Substitutions in a minibinder against an anti-sigma factor antagonist

The target is an anti-sigma factor antagonist from Nonomuraea, or possibly one domain of it. Its sequence is: MAVHGALDLNTSPHLEHELAKVCRQQNPPLVIMDLSGVEFCDSSGLSSLVRVWRQIDHDGGALVLIGLHGTCERLLRRTGLLERIFPAHPTLAQAQDALTRAQR

The site spans helices and loops, mixing hydrophobic side chains with serines and charged residues. The binder is a helical protein of 73 residues, which starts as: SSARIDEFRRAAERILASVTSPEVRARVRRLGEGILDFVREEPEARASLRDPRGFLRQRRGYLAVLRFFAAED

Backbone model:
């Protein structure tokens, strides 16, 4: 699923709503989140990413990121979240391969 | 300002003190230190320190994330 614009207080409910749809349609939920359109992420955006991840993980799924850049990348890298919680890949093909391996 | 940074640091240290698992504590510490570095060094994040309402909102959100991972203890 693609995310566009800022990841903040105004956009977080939309992200969580779209995730709920994916979880109803897919079990376990295997999600590629495209952040290439996201230039800025604040504390509300970070909190929503963490909640989204927890729901996917609770349902036995996997979440991977593509297109991560800018201040959003720096926030996730500095906090250590990229390494354990939000794995990021350079391409859609690599993200798809990662999800295929996670199913096994 | 350094006073607002110190306030966040003290609140983060209080959260860390409640964590008993060394592995969870290390993760929460890394998270808190990363947030502080980000706020100090990123122009947009630093700008939020000038607005008291913006700072309180950002602090609340970041501390909620710290508490979220501290609950893994």
């Amino acid at each position: 699923m693609a995310v566009h614009g800022a990841l903040d207080l105004n956009t977080s409910p939309h992200l969580e709503h779209e995730l709920a749809k994916v979880c109803r349609q897919q079990n376990p939920p295997l999600v590629i989140m495209d952040l290439s359109g996201v230039e800025f992420c604040d504390s509300s955006g970070l909190s929503s990413l963490v909640r989204v991840w927890r729901q996917i993980d609770h349902d036995g799924g996997a979440l991977v990121l593509i297109g991560l850049h800018g201040t959003c990348e720096r926030l996730l890298r500095r906090t250590g979240l990229l390494e354990r919680i939000f794995p990021a890949h350079p391409t859609l093909a690599q993200a798809q391969d990662a999800l295929t391996r996670a199913q096994r | 300002s350094s006073a607002r940074i110190d306030e966040f640091r003290r609140a983060a240290e209080r959260i860390l003190a409640s964590v008993t698992s060394p592995e969870v504590r290390a993760r929460v510490r890394r998270l808190g230190e990363g947030i502080l570095d980000f706020v100090r060094e990123e122009p947009e994040a630093r700008a939020s320190l000038r607005d008291p309402r913006g700072f309180l909102r950002q602090r609340r959100g970041y501390l909620a994330v710290l508490r979220f991972f501290a609950a893994e203890d």

All structures and binding effects here are inferred by computation, not observed. Each design is made from, and compared with, the best so far, called the parent. Substitutions are always in the binder.

Problem. What is the expected effect of Q58E on binding?

Solution. It is expected to enhance binding, and is carried forward. In helix 4, Glu58 keeps the hydrogen bonds that Gln58 makes to the side chain and backbone of target Ser43. A carboxylate may accept these more strongly, although it sits near the like charge of target Asp42. Elsewhere, binder Phe69 gains packing on target Trp53.

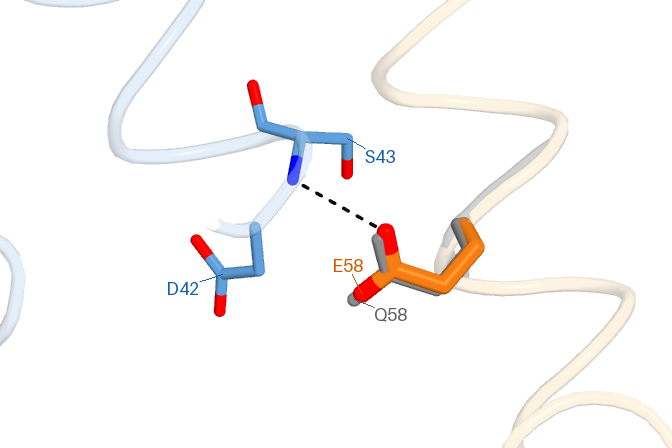
Q58E beside target Asp42 and Ser43, with the old side chain gray, the new one orange and target residues blue. The close-ups each come from a single predicted structure, whose polar contacts are dashed; the description keeps to bonds found in a majority of the models.

Problem. Does S48L do anything to predicted binding?

Solution. Yes, it weakens it greatly, leaving no reliably modelled complex. Ser48, in helix 3, has no consistent contact with the target, so the contacts do not explain this.

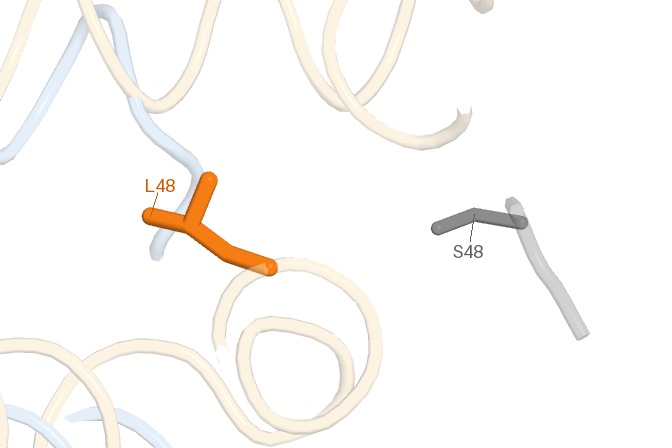
S48L laid onto the parent's pose, with no target residue near enough to draw.

Problem. Does E42H+F68W gain or lose predicted affinity?

Solution. It loses a great deal, and its placement becomes uncertain. In the parent, loop residue Glu42 forms salt bridges with target Arg74 and Arg78, while Phe68 in helix 4 rests on target Val50, Trp53 and Arg54. Histidine drops the negative charge and tryptophan adds bulk; either could be responsible.

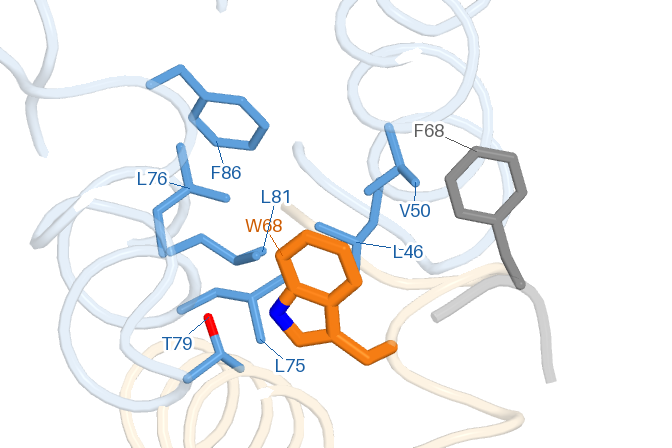
F68W laid onto the parent's pose, with target residues including Leu46, Val50, Leu75 and Leu81.

Problem. Is L31R+D37N+F38K a predicted improvement over the parent?

Solution. No, it is a large step backward, with no dependable pose. In the parent's helix 2, Leu31 lies against target Thr79 and Leu81, and Phe38 against target Thr71, Leu75 and Arg78, which Asp37 only grazes. Replacing hydrophobic packing with positive charges near target arginines is a plausible cause.

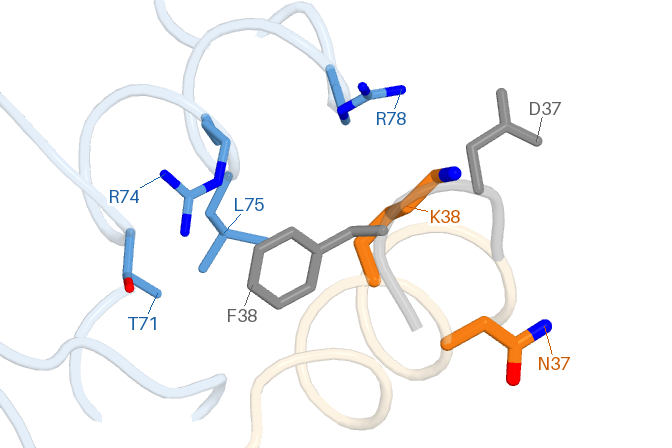
F38K and D37N beside target Thr71, Arg74, Leu75 and Arg78.

Problem. What is the net effect of E42K+E58L on predicted binding?

Solution. A large net loss, and the binder finds no settled position. Lysine reverses the charge facing target Arg74 and Arg78, and leucine's side chain cannot hydrogen-bond to target Ser43. Their shares of the loss cannot be separated.

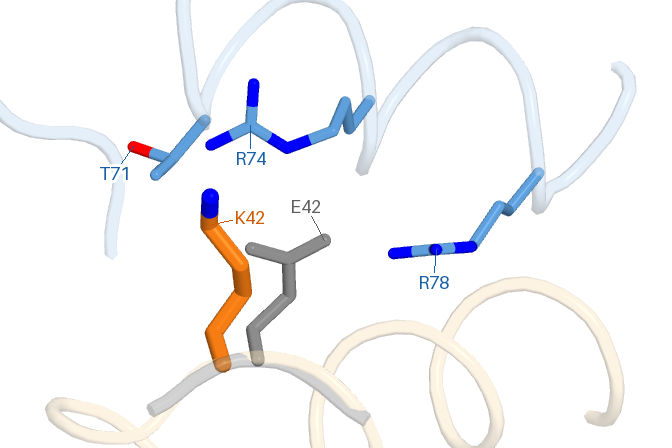
E42K laid onto the parent's pose, near target Thr71, Arg74 and Arg78.

Problem. How is R30N expected to affect binding?

Solution. It is expected to diminish binding. From helix 2, Arg30 forms a salt bridge with target Glu83, touches Gly80 and hydrogen-bonds to the backbone of Arg77 and Arg78. The shorter, neutral Asn30 holds none of these, which probably costs this parent something.

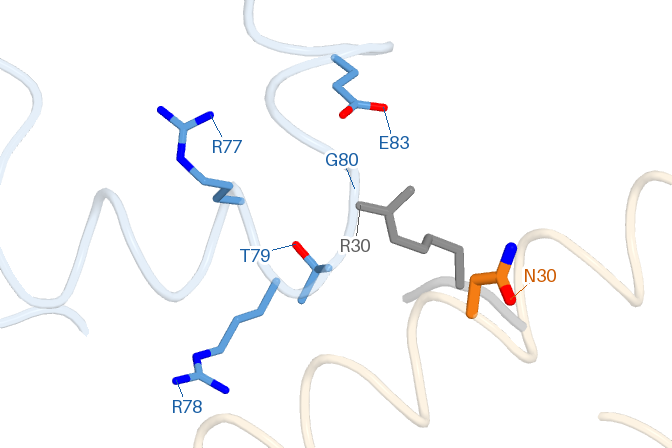
R30N beside target Arg77, Arg78, Gly80 and Glu83.

Problem. Does G34Q+F69Y+E72M change predicted binding at all?

Solution. Yes, it weakens it sharply. Gln34 packs on target Arg78, which glycine hardly reaches. Tyr69 keeps target Leu81 and adds Arg84, but gives up Phe69's contacts with Val50, Trp53 and Ile85. Met72 trades a salt bridge to target Arg54 for packing on Ile85, and binder Arg30 loses its own salt bridge. The tyrosine hydroxyl may suit this hydrophobic patch poorly, though it is not tested alone.

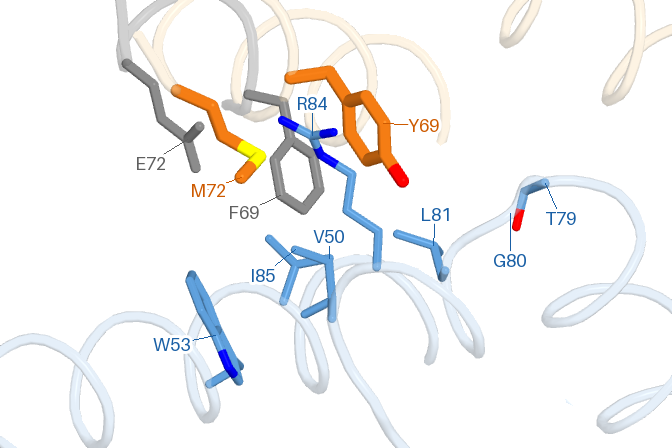
F69Y and E72M among target residues including Val50, Trp53, Leu81, Arg84 and Ile85.

Problem. Is L31Q+F38I predicted to gain or lose affinity?

Solution. It is predicted to lose heavily, and no trustworthy pose emerges. Glutamine brings a polar amide to the position facing target Thr79 and Leu81. Isoleucine is hydrophobic, but may not cover target Thr71, Leu75 and Arg78 as the ring of Phe38 does.

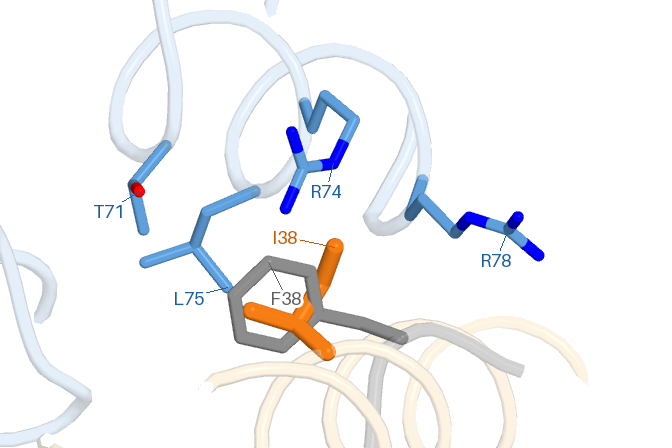
F38I beside target Thr71, Arg74, Leu75 and Arg78.

Problem. Does R30E+E44R improve on the parent's predicted binding?

Solution. No, it is a step backward. Glu30 forfeits the arginine's salt bridge and backbone hydrogen bonds, only brushing target Gly80 and Arg84. In helix 3, Arg44 packs on target Phe40, where Glu44 just skims Thr71. Binder Glu41 also loses its salt bridge to target Arg78, so the cost may be spread out.

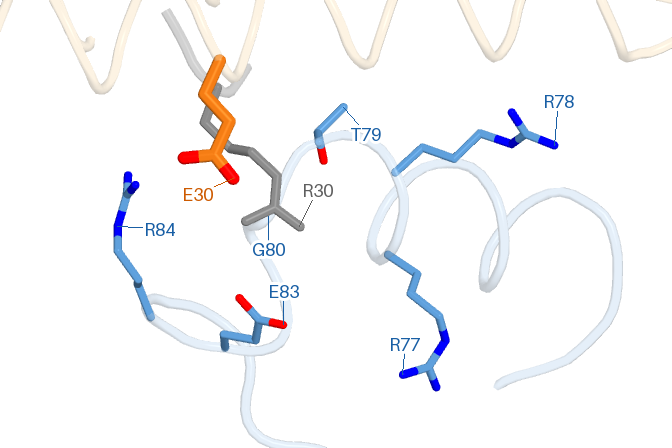
R30E beside target Arg77, Arg78, Gly80, Glu83 and Arg84.

Problem. What net change in binding is predicted for E58K+Y62Q+F69L?

Solution. A large loss, with the binder's placement unresolved. Lys58 cannot accept side-chain hydrogen bonds from target Ser43, Gln62 removes a ring lying on target Ser43 and Leu46, and Leu69 offers less surface to the patch around target Trp53. Any of these helix 4 changes may contribute.

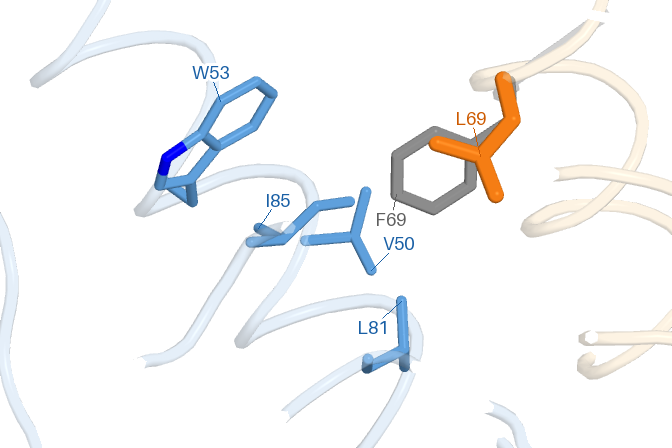
F69L beside target Val50, Trp53, Leu81 and Ile85.

Problem. What effect on binding is expected from F38R+E42R?

Solution. Binding is expected to diminish greatly, and the complex cannot be modelled with confidence. The design removes Phe38's ring and Glu42's salt bridges, and puts positive charges opposite target Arg74 and Arg78, where repulsion is likely.

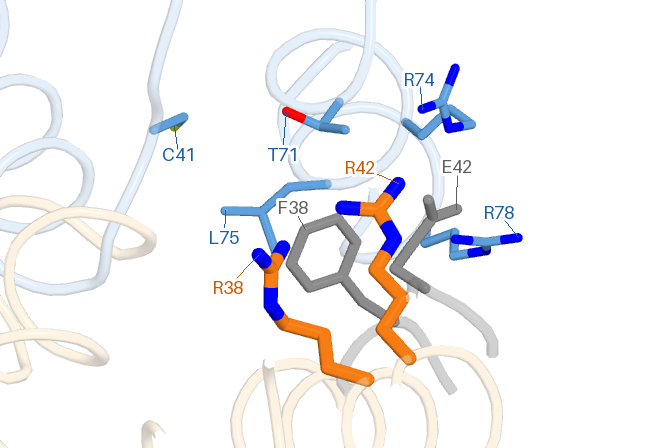
F38R and E42R laid onto the parent's pose, near target Thr71, Arg74, Leu75 and Arg78.

Problem. Does E44F+E72W make any difference to predicted binding?

Solution. Yes, it weakens it. Phe44 meets target Phe40 and Trp72 meets target Trp53, but salt bridges are lost between position 72 and target Arg54, and between binder Glu41 and target Arg78. The new aromatic contacts apparently do not compensate.

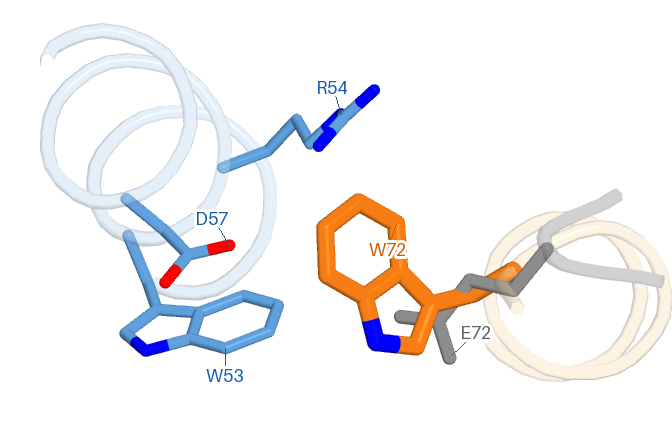
E72W beside target Trp53, Arg54 and Asp57.

Problem. Does V39L+F68A gain or lose affinity in the model?

Solution. It gains predicted affinity, and both substitutions are carried forward. Position 39, in helix 2, stays clear of the target. Ala68 gives up the ring's packing on target Val50 and Trp53 but makes a backbone hydrogen bond to Arg54, and binder Glu44 gains a hydrogen bond to target Thr71. A smaller side chain may let helix 4 settle better, or Leu39 may help within the binder.

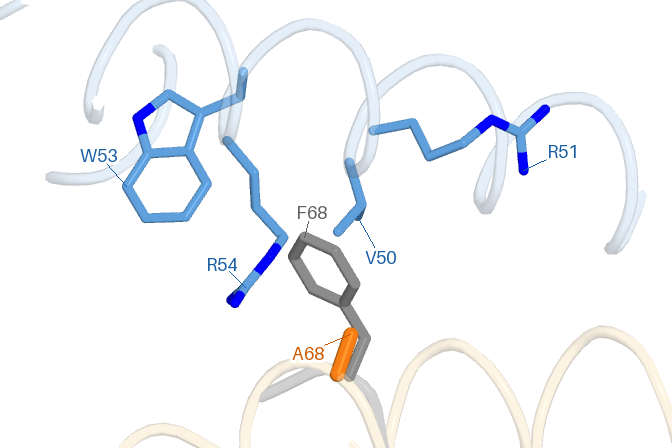
F68A beside target Val50, Arg51, Trp53 and Arg54.

Problem. Is A3P+R30E expected to be an improvement?

Solution. No, it is predicted to be a step backward. Glu30 loses the salt bridge to target Glu83 and the packing on Thr79 and Gly80. Position 3 is away from the interface, but proline could disturb helix 1, so the cause is ambiguous.

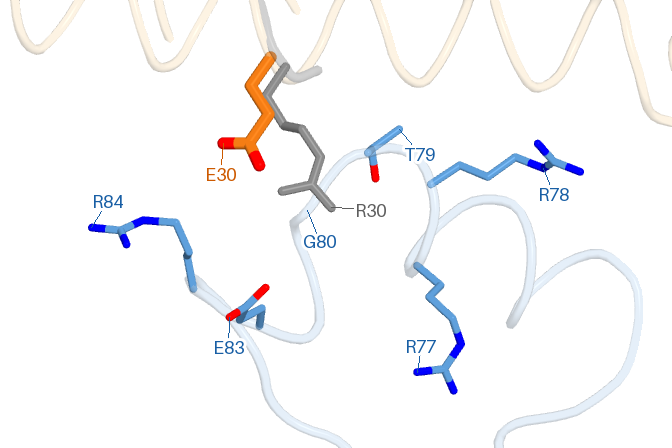
R30E near target Thr79, Gly80, Glu83 and Arg84.

Problem. What is the net effect of E42Q on computed binding?

Solution. Essentially none, and the parent stays. Gln42 loses the salt bridges to target Arg74 and Arg78, but still packs on Arg74 and hydrogen-bonds to it. A neutral acceptor therefore seems sufficient here.

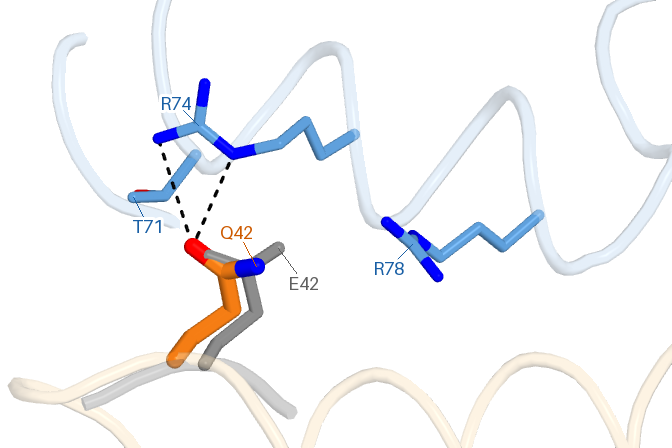
E42Q beside target Thr71, Arg74 and Arg78.

Problem. What is F8I+E23R+R30E expected to do to binding?

Solution. It is expected to enhance binding, and becomes the parent. None of the new residues holds a contact with the target, and Arg30's salt bridge is gone. Instead, binder Ile35, Phe38 and Arg57 gain packing on target Leu46, Arg74 and Ser44 respectively, while binder Tyr62 loses its packing. Since R30E also appears in less favored designs, F8I or E23R may be helping indirectly, perhaps by adjusting the binder's helices.

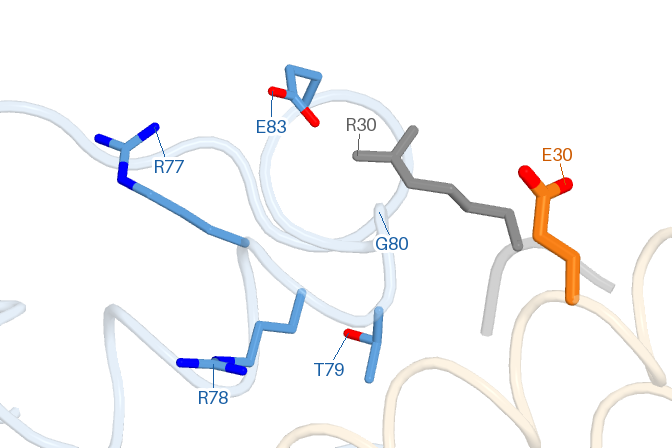
R30E with target Arg77, Arg78, Thr79, Gly80 and Glu83.

Problem. Does E41D do anything to modelled binding?

Solution. Not really; it is neutral and is not kept. At the end of helix 2, the shorter Asp41 retains the salt bridge to target Arg78 and packs against it, while binder Phe38 loses that packing. Either acid appears to serve.

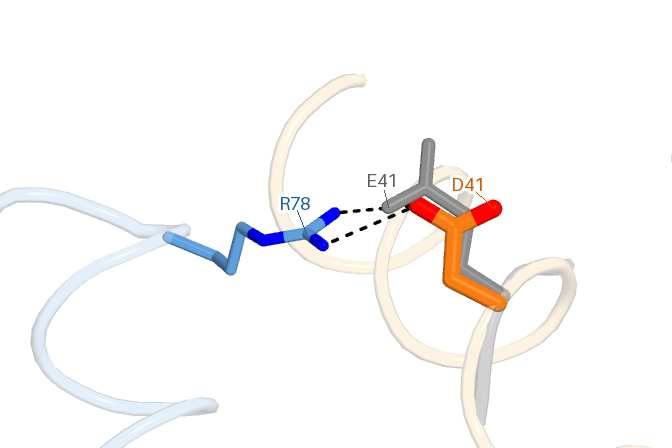
E41D beside target Arg78.

Problem. Does A12L+R29E+S48L gain or lose predicted affinity?

Solution. Neither; predicted affinity is about conserved, and the parent stays. Positions 12 and 29 remain off the interface. Leu48 packs on target Phe40, where Ser48 only grazes Asp42. Binder Glu30 gains a salt bridge to target Arg84 as Glu41 loses its own to Arg78. The earlier heavy cost of S48L thus seems to depend on the surrounding sequence.

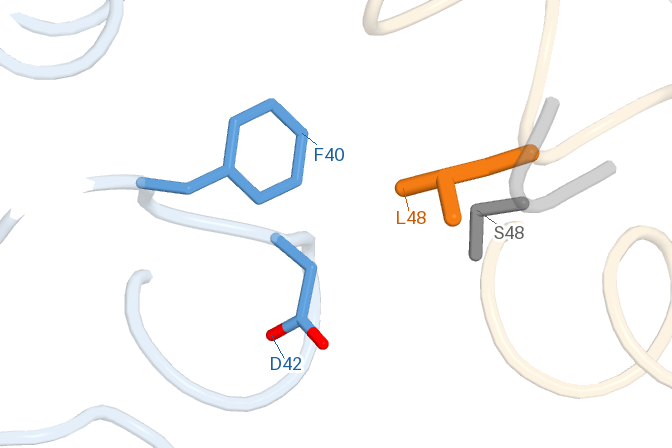
S48L beside target Phe40 and Asp42.

The best design carries F8I+E23R+R30E+V39L+Q58E+F68A. It has a confidently modelled interface and is predicted to bind far better than the start. Its sequence is: SSARIDEIRRAAERILASVTSPRVRARVRELGEGILDFLREEPEARASLRDPRGFLRERRGYLAVLRAFAAED

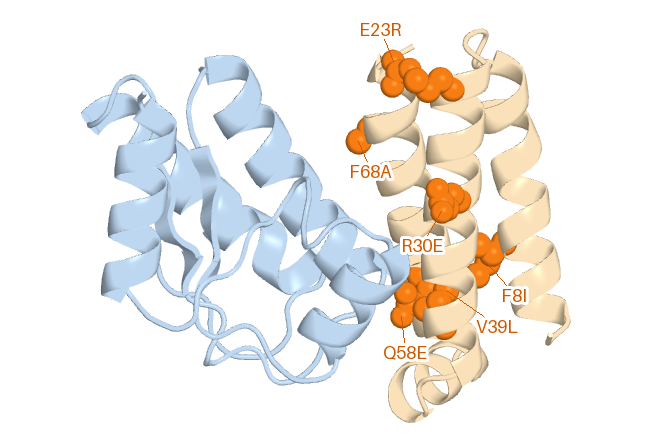
The final complex, with the target pale blue, the binder pale orange and side chains that differ from the start as orange spheres.

The predictions favor a hydrophobic center on the binder: Leu31 against target Thr79 and Leu81, Ile35 and Val65 against Leu46, Phe38 against Thr71, Arg74, Leu75 and Arg78, and Phe69 against Val50, Trp53, Leu81 and Ile85. Every design replacing Leu31, Phe38 or Phe69 fares far worse, though always with other substitutions present.

Around this center they favor glutamate at binder position 58 for target Ser43, either acid at 41 for Arg78, and glutamate or glutamine at 42 for Arg74. Alanine suffices at 68, while positions 30 and 48 depend on context. They argue against positive charge at 31, 38 or 42, and against assuming that an added aromatic contact will repay a lost salt bridge.